Design review of a nanobody against a Terriglobia ferredoxin

The target was a ferredoxin from Terriglobia, or possibly one domain of it. Its site spanned several strands, the adjoining loops and a helix near the C-terminus.

Target sequence: MSAAASRARRPTAKTGASTIHKIELDTPDGRHTIECEDSEFVWNAAARAGLRLPSICHQGRCLTCAAKLLKGEVDQAAAVSYFEADRAAGFTLLCTARPRTDLVIETHQQDAMRKHRQAEGLPAPYA

Starting nanobody (VHH) sequence: QVQLVESGGGSVQAGGSLRLSCAASGRTAILNAMAWFRQAPGKERENVAVIKISYGRTYYAESVKGRFTISRDNAKNTVYLQMNSLKPEDTAVYYCAAVLNFYGSKLEESEVDYWGQGTQVTVSS

In silico complex, binder last:
């Protein structure tokens, strides 16, 4: 009988209701480390830590909050206008990005993401 | 998917200057850094300088600090290496490099995603 073993192991490993991730942000003003819960948008966590990152829409529609995801994974399901080609090229929209892992991010990537969108024939707002 | 074309190599006397250029083409929006490496005869290829695309932050090998300057022309996706006060020990093949995911301060050869063909720099006494 292994009922005790299956219950004693609790497959979830006591991660709790949310997991706090370490986010390294490379910004024009320098490098910063912040904490971000897996349920929290990275932009909001950065603002809470006192960083002033670009934003306008907060809906994942404009490219103002665009960044490069150098390491880690994010959930972008909250974004209104985020495409597979963006993910494949390593772009993320911080205003709708929730961390799935610890992240390394290079901020202020609006111009680069816009050029990427134009090259892919995708919407590139704020030309 | 990214092509790198170097130019500007040649021969110069010690104390002289050269400027190398590296033009990037293709899917350049995905790059986050460009760099110069060099390989002297019988030596391993070493990083000389790195420039971050977004902010222009730069990093240099100790052997070239104060003599070499890496810079970028934002409009043309071109990176330059201005080499001043050249010494015979600077003689090497210089390679342009492009990187997708550089986030440290020292770029390792294994982190490079795209290489140029290399250009010879020869510094005579």
């Amino acid at each position: 009988m292994s009922a005790a073993a299956s219950r004693a192991r609790r497959p979830t490993a006591k991660t709790g209701a949310s997991t706090i991730h370490k986010i390294e942000l490379d910004t024009p003003d320098g490098r910063h480390t912040i904490e971000c819960e897996d349920s929290e948008f990275v932009w909001n966590a950065a603002a809470r830590a006192g960083l002033r990152l670009p934003s306008i829409c907060h809906q994942g529609r404009c490219l103002t909050c665009a960044a490069k995801l150098l390491k880690g994974e994010v959930d972008q399901a909250a974004a209104v206008s985020y495409f597979e080609a963006d993910r494949a090229a390593g772009f993320t929209l911080l205003c709708t990005a929730r961390p799935r892992t610890d992240l390394v991010i290079e901020t202020h990537q609006q111009d680069a993401m816009r050029k990427h969108r134009q090259a892919e024939g995708l919407p590139a707002p704020y030309a | 998917q990214v092509q790198l074309v170097e130019s500007g190599g040649g021969s110069v006397q010690a104390g002289g200057s050269l400027r190398l250029s590296c033009a990037a083409s293709g899917r350049t929006a995905i790059l986050n850094a460009m760099a110069w490496f060099r390989q002297a005869p019988g030596k391993e290829r070493e990083n000389v300088a790195v420039i971050k695309i977004s902010y222009g932050r730069t990093y240099y090998a100790e052997s070239v600090k104060g003599r070499f300057t890496i810079s970028r022309d934002n409009a043309k996706n071109t990176v330059y290496l201005q080499m001043n006060s050249l010494k015979p020990e600077d003689t090497a093949v210089y390679y342009c490099a492009a990187v997708l995911n550089f986030y440290g301060s020292k770029l390792e050869e294994s982190e490079v995603d795209y290489w140029g063909q290399g250009t010879q720099v020869t510094v005579s006494s």

Residues are numbered sequentially along each chain, not by an antibody scheme. No experiments stand behind these structures and binding outcomes; all are predictions.

At the start, the binder's CDR1 reached the target's helix at His116 and Glu120 and its strands at Lys68, Leu70 and Glu106. CDR2 met the target around Asp26 to Arg31 and Glu106 to Gln109, while CDR3 touched target Arg31 and Val104. Each round was built on the best design so far, called the parent, and judged against it.

Round 1 checked Leu100Gln in silico, and it looked like an upgrade. Leucine at this CDR3 position had only grazed target Leu70, whereas the glutamine residue made a backbone hydrogen bond to target Lys68. Since that bond used the main chain, the gain may reflect how the loop sat more than any pairing of the new amide. Gln100 was carried forward.

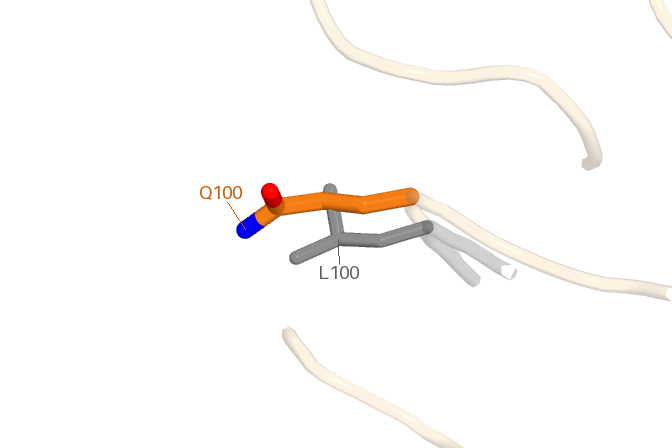
Leu100Gln, with the old side chain in gray and the new in orange; target residues, blue in close-ups, are too distant to appear here. Dashes in these pictures mark polar contacts in a single prediction; the text goes by what most predictions agree on, which may be fewer bonds.

In round 2, the predicted effect of Ala29Asp + Arg57Gly + Tyr103Arg on binding was a reduction, and the parent was kept. In CDR1, Ala29 had rested against target Lys115 and His116, but aspartate only brushed His116. In CDR2, glycine removed Arg57's salt bridge to target Asp26 and its hydrogen bond to the target Thr27 backbone. In CDR3, Arg103 gave up tyrosine's hydrogen bond to target Glu24 and brought a positive charge near target Lys71. Any of these could have contributed.

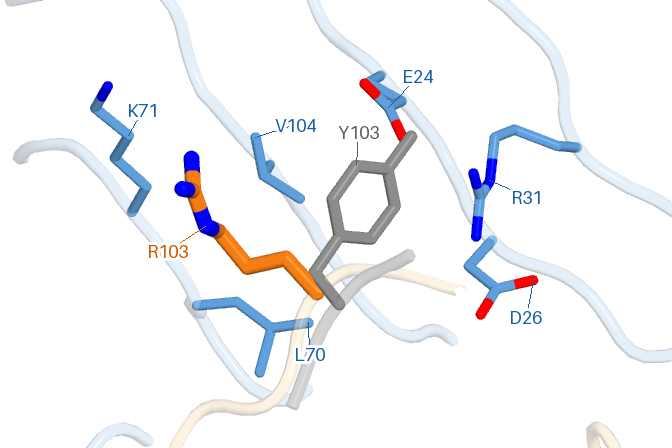
Tyr103Arg with target Glu24, Asp26, Arg31, Leu70, Lys71 and Val104.

In round 3, Ser54Asp + Tyr59Gly + Asn101Asp left the binder's modelled hold on the target far looser, and the set was dropped. In the parent, Ser54 had hydrogen-bonded to target Gln109, Tyr59 had done the same with target Arg31, and Asn101 had lain against target Leu70. The variant could not be placed reliably, so its contacts are unknown. Added carboxylates near target Glu106 and the nonpolar Leu70 may have been costly, as may the loss of the tyrosine.

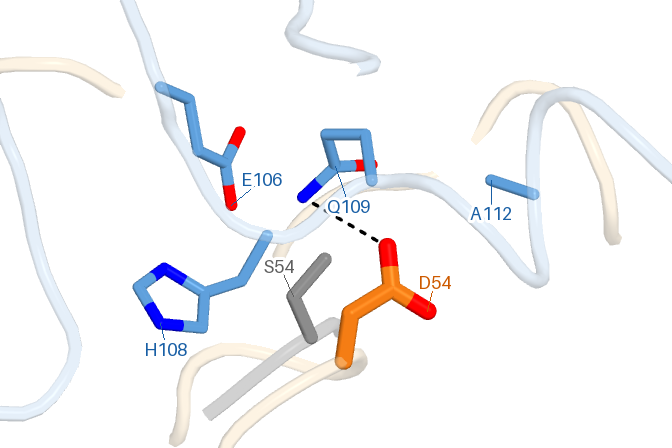
Ser54Asp with target Glu106, His108, Gln109 and Ala112.

The Ser54Arg + Tyr55Lys + Gly104Leu variant of round 4 was computed to be a far worse binder than the parent and was discarded. It put long, positive side chains in place of the serine bonded to target Gln109 and the ring lying against target Asp26, Thr27, Pro28 and Glu106. It also added bulk where the binder's backbone had bonded to target Arg31. No trustworthy bound structure emerged, and the effects could not be separated.

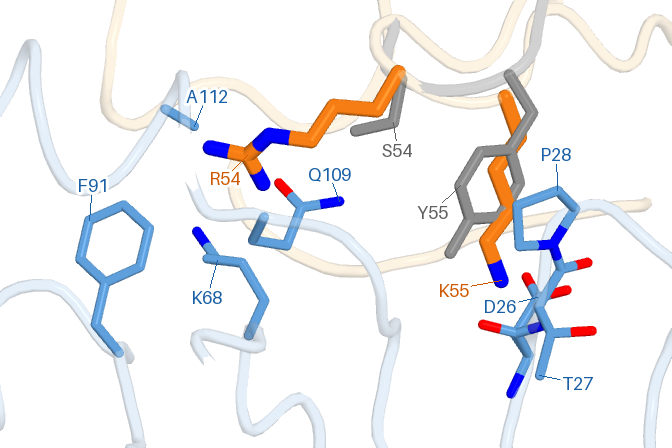
Tyr55Lys and Ser54Arg laid onto the parent's pose, with target Asp26, Thr27, Pro28, Lys68, Phe91, Gln109 and Ala112.

In round 5, Ala29Ser + Tyr55Phe + Gly104Asp appeared to have little effect on predicted binding, so the parent stayed. Phe55 lost tyrosine's hydrogen bonds to target Asp26 and Thr107, but kept the ring's packing and added target His108. Ser29 touched target His116 but no longer Lys115, and Asp104 lost the backbone bond to target Arg31. The result suggested that the tyrosine hydroxyl was dispensable, although gains and losses may have cancelled.

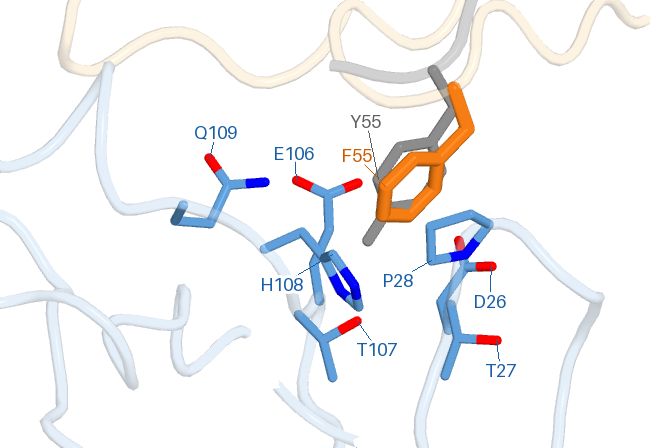
Tyr55Phe with target Asp26 to Pro28 and Glu106 to Gln109.

In round 6, Asn101Leu was predicted to make a poorer binder than the parent and was not kept. Both side chains lay against target Leu70, where leucine would seem the natural partner. However, the neighbouring binder residue Gln100 lost its backbone hydrogen bond to target Lys68. Asparagine may have supported a CDR3 shape that was worth more than a nonpolar contact.

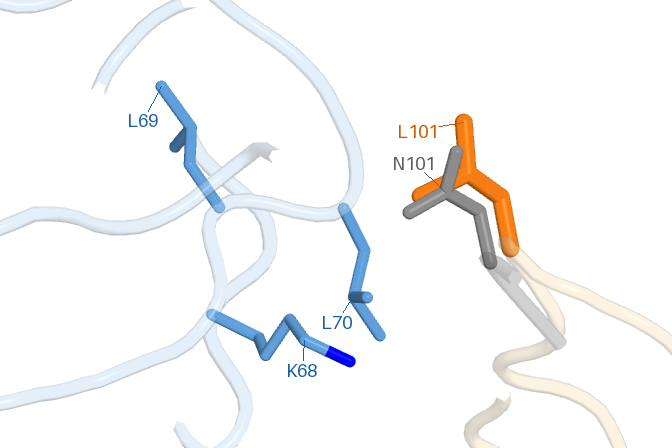
Asn101Leu with target Lys68, Leu69 and Leu70.

Round 7 checked Ala29Glu + Tyr55Phe + Tyr103Lys in silico; it looked like an upgrade and became the parent. Glu29 kept alanine's contacts with target Lys115 and His116 and extended to Ala112. Nearby, binder Arg27 gained a hydrogen bond to target His116 and contact with Ala119, so CDR1 engaged more of the helix. Phe55 again sat against target Asp26, Thr27, Pro28 and His108. Lys103 touched target Leu70 and Lys71 but gave up Glu24, Arg31 and Val104. The fuller helix contact was a plausible source of the gain, though this round alone could not assign credit.

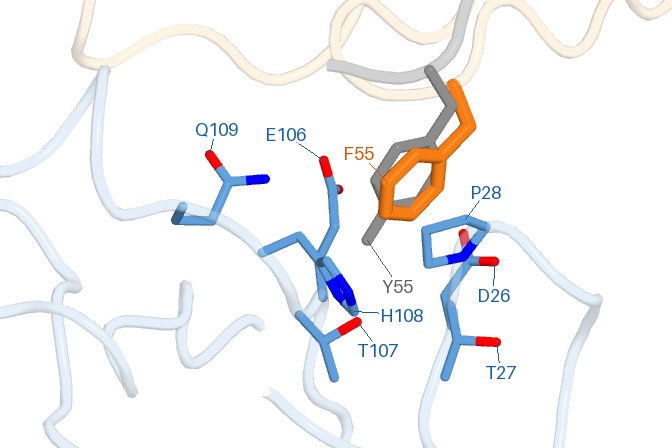
Tyr55Phe among target Asp26, Thr27, Pro28, Glu106, Thr107, His108 and Gln109.

In round 8, the computed effect of Asn32Tyr was a reduction in binding, and asparagine stayed. This CDR1 residue had hydrogen-bonded to target Glu106. Tyrosine instead pressed against target Leu70 and Glu106, while binder Lys52 lost its salt bridge to Glu106, binder Ile30 its backbone bond to target Lys68, and binder Lys103 its contact with Leu70. The ring probably crowded a spot suited to a small polar group.

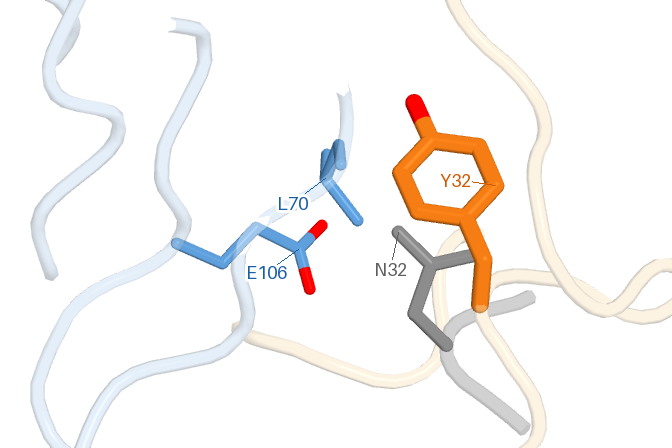
Asn32Tyr with target Leu70 and Glu106.

In round 9, Arg57Phe left the predicted hold on the target looser and was rejected. Arginine had paired with the carboxylate of target Asp26 and hydrogen-bonded to the backbone of target Thr27. Phenylalanine, whose side chain has neither a charge nor a hydrogen-bond donor, found no lasting contact in their place.

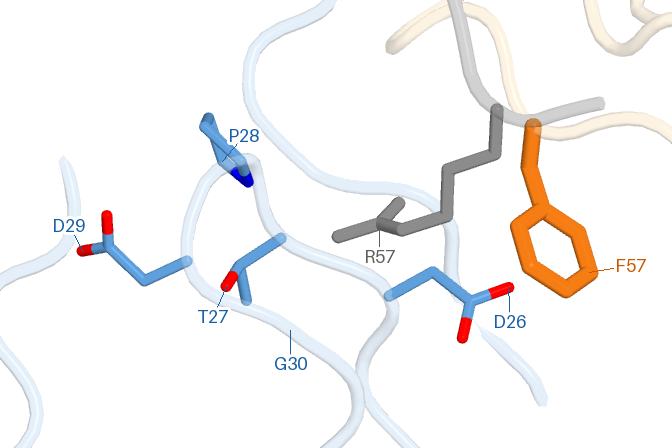
Arg57Phe with target Asp26, Thr27, Pro28, Asp29 and Gly30.

The Arg27Phe + Phe55Tyr + Tyr59Trp variant of round 10 was modelled as a far worse binder than the parent and was dropped. Its position on the target was too uncertain to read contacts from. Phenylalanine could not reproduce Arg27's salt bridge to target Glu120, and tryptophan enlarged a binder residue that by then had no consistent target contact. Tyr55 had been accommodated in earlier designs, which made the other substitutions likelier causes, but none was isolated.

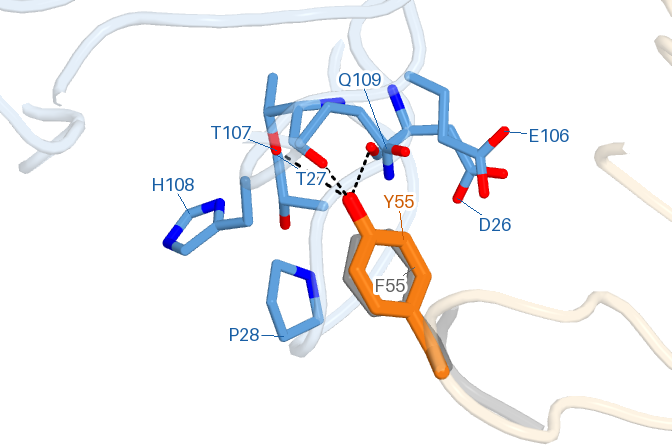
Phe55Tyr with target Asp26 to Pro28 and Glu106 to Gln109.

In round 11, Phe55Met appeared to impair predicted binding, and phenylalanine was retained. Methionine still touched target Asp26, Thr27 and Pro28, and exchanged His108 for Glu106. Such similar contacts explain little by themselves. A flat, rigid ring probably fitted against the target's proline and histidine better than a flexible chain did.

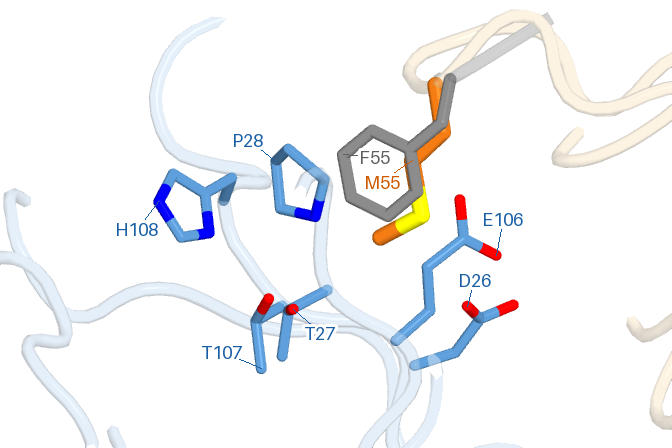
Phe55Met with target Asp26 to Pro28 and Glu106 to His108.

In round 12, Glu29Ser was predicted to give a poorer binder than the parent and was set aside. Glutamate had lain along target Ala112, Lys115 and His116, whereas serine only skimmed target Phe91, Ala112 and His116. Binder Arg27 also lost the His116 hydrogen bond and Ala119 contact it had gained in round 7. This single substitution supported a role for Glu29 in seating CDR1 on the helix. No salt bridge to target Lys115 was seen, so its reach may have mattered as much as its charge.

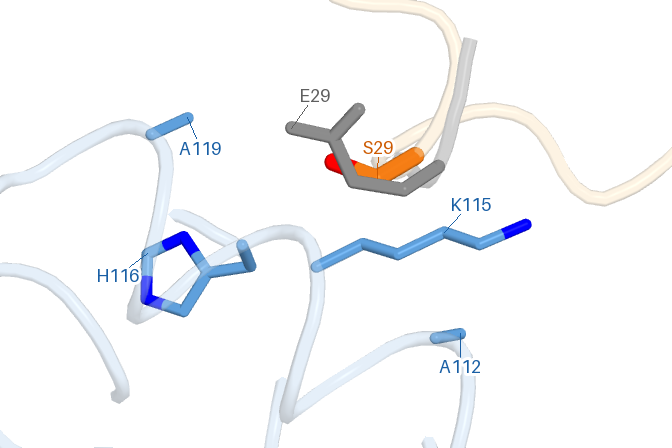
Glu29Ser with target Ala112, Lys115, His116 and Ala119.

Round 13 checked Lys103Tyr in silico, and this return to the starting residue looked like an upgrade. Tyrosine kept the contacts with target Leu70 and Lys71 and added Val104, although binder Asn32 and Ser54 lost their hydrogen bonds to target Glu106. A neutral ring probably suited this largely nonpolar patch better than a positive side chain beside target Lys71. Tyr103 was carried forward, and the result implied that the gain in round 7 had come from Ala29Glu, Tyr55Phe or both.

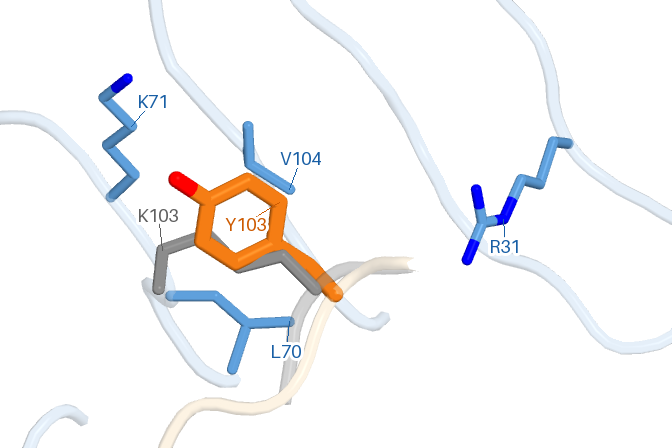
Lys103Tyr with target Arg31, Leu70, Lys71 and Val104.

In round 14, the effect of Arg57Ser on modelled binding was a reduction, and the parent stood. Serine is polar but short and uncharged, and it kept neither the salt bridge to target Asp26 nor the bond to the target Thr27 backbone. Binder Ser54 regained its hydrogen bond to target Glu106, which evidently did not make up the loss.

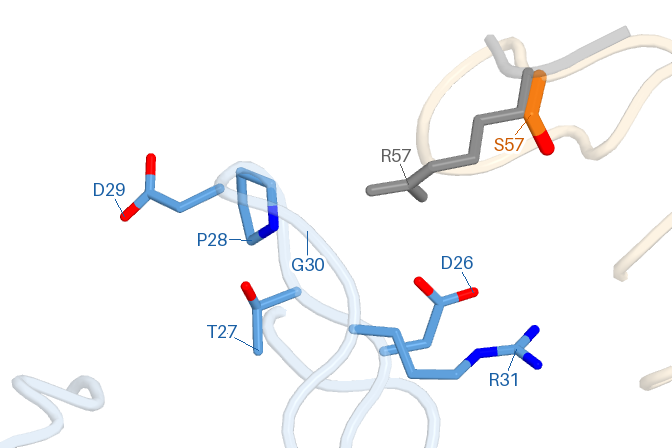
Arg57Ser with the target segment from Asp26 to Arg31.

In round 15, Arg27Tyr + Phe55Asn + Arg57Tyr left the computed hold far looser, and none of it was kept. The set removed the arginines paired with target Glu120 and Asp26, along with the ring that met target Pro28 and His108. The variant had no dependable placement on the target, plausibly because CDR1 and CDR2 were weakened together.

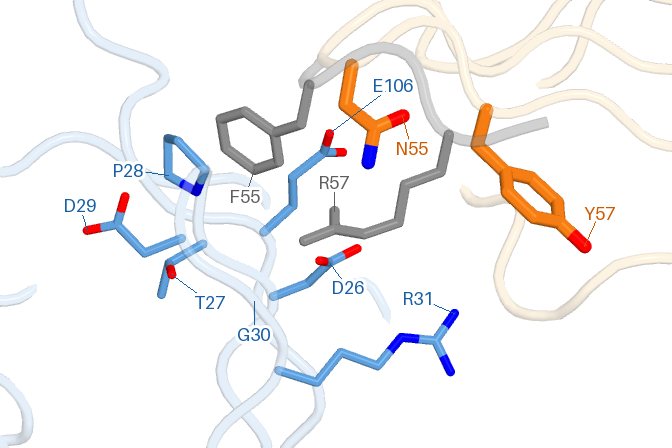
Phe55Asn and Arg57Tyr with target Asp26 to Arg31 and Glu106.

The Phe55His variant of round 16 was predicted to bind worse than the parent and was not adopted. Histidine gained a hydrogen bond to target Asp26 and still touched Pro28, but lost Thr27 and His108. Elsewhere, binder Arg57 came near the like charge of target Arg31, and binder Glu29 and Leu31 lost the backbone bonds to target Lys68 that they made in the parent. Binder Asn32 and Ser54 regained bonds to target Glu106. The new hydrogen bonds apparently did not offset the smaller ring's reduced packing and the accompanying shifts.

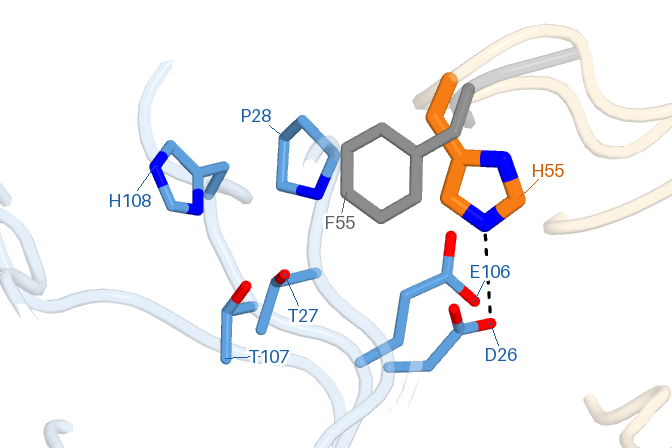
Phe55His with target Asp26 to Pro28 and Glu106 to His108.

In round 17, Arg57Val appeared to impair modelled binding, so arginine stayed. Valine lost the interactions with target Asp26 and Thr27 and made no stable contact of its own, and binder Phe55 also lost touch with Asp26. Aromatic, small polar and branched nonpolar replacements had now each fallen short, pointing to a need for arginine's charge, reach and hydrogen bonding.

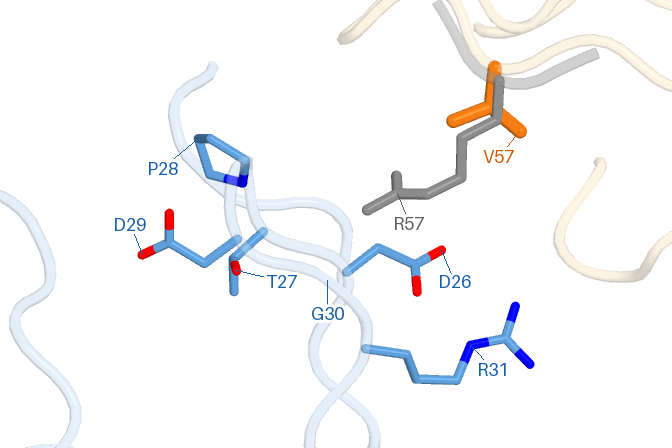
Arg57Val with the target segment from Asp26 to Arg31.

In round 18, Arg27Tyr was predicted to leave a poorer binder than the parent and was rejected. Tyrosine preserved the hydrogen bond to target His116 and the contact with Ala119, but replaced the salt bridge to Glu120 with a hydrogen bond. Binder Glu29 and Leu31 lost their backbone bonds to target Lys68, and Glu29 left target Ala112, although binder Gly104 regained its backbone bond to target Arg31. The charge pair may have helped position the rest of CDR1.

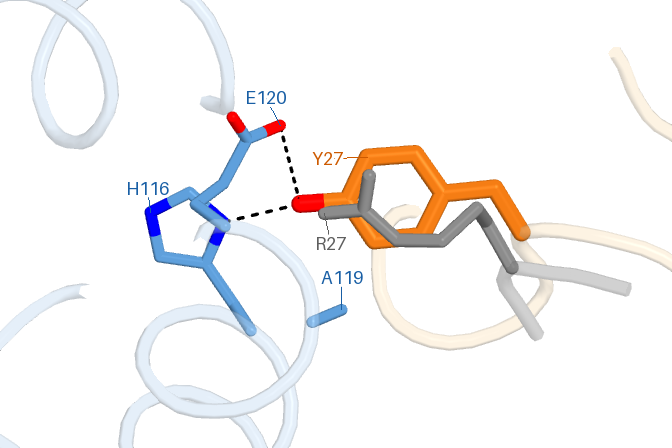
Arg27Tyr with target His116, Ala119 and Glu120.

The best design was that of round 13, which differed from the start by Ala29Glu + Tyr55Phe + Leu100Gln. It was predicted to bind far better than the starting nanobody, and its interface was modelled with confidence.

Final sequence: QVQLVESGGGSVQAGGSLRLSCAASGRTEILNAMAWFRQAPGKERENVAVIKISFGRTYYAESVKGRFTISRDNAKNTVYLQMNSLKPEDTAVYYCAAVQNFYGSKLEESEVDYWGQGTQVTVSS

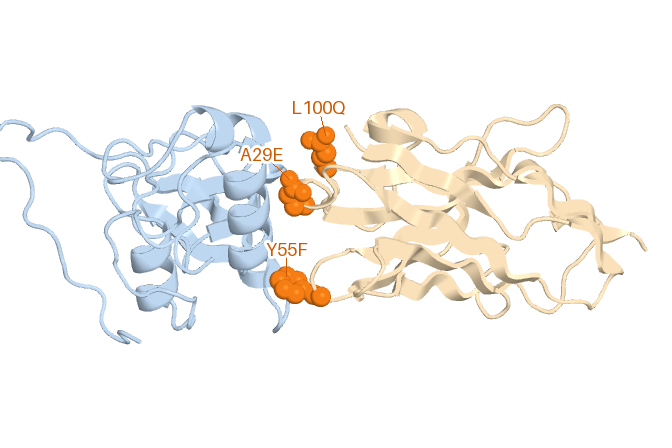
The whole final complex, with the target pale blue, the binder pale orange and the side chains of binder Glu29, Phe55 and Gln100 as orange spheres.

The predictions favored a binder that met the target's acidic residues with long, positive side chains: Arg27 for target Glu120, Arg57 for target Asp26, and Lys52, which was never varied, for target Asp26 and Glu106. Along the target's helix they favored binder Glu29 over the shorter serine, with the CDR1 backbone bonded to target Lys68. Aromatic rings supplied much of the packing. Binder Phe55 did better than methionine or histidine against target Pro28 and His108, and binder Tyr103 did better than lysine over target Leu70, Lys71 and Val104. Binder Gln100 was preferred to leucine, though its bond to target Lys68 was not among the final contacts.

The predictions argued against replacing either arginine with a neutral residue, putting a bulky ring at binder position 32, using leucine at binder position 101, or placing a positive side chain beside target Lys71. Charged replacements for binder Ser54, which bonded to target Gln109, appeared only in combinations that fared far worse, so keeping that position small and polar was the more tentative preference.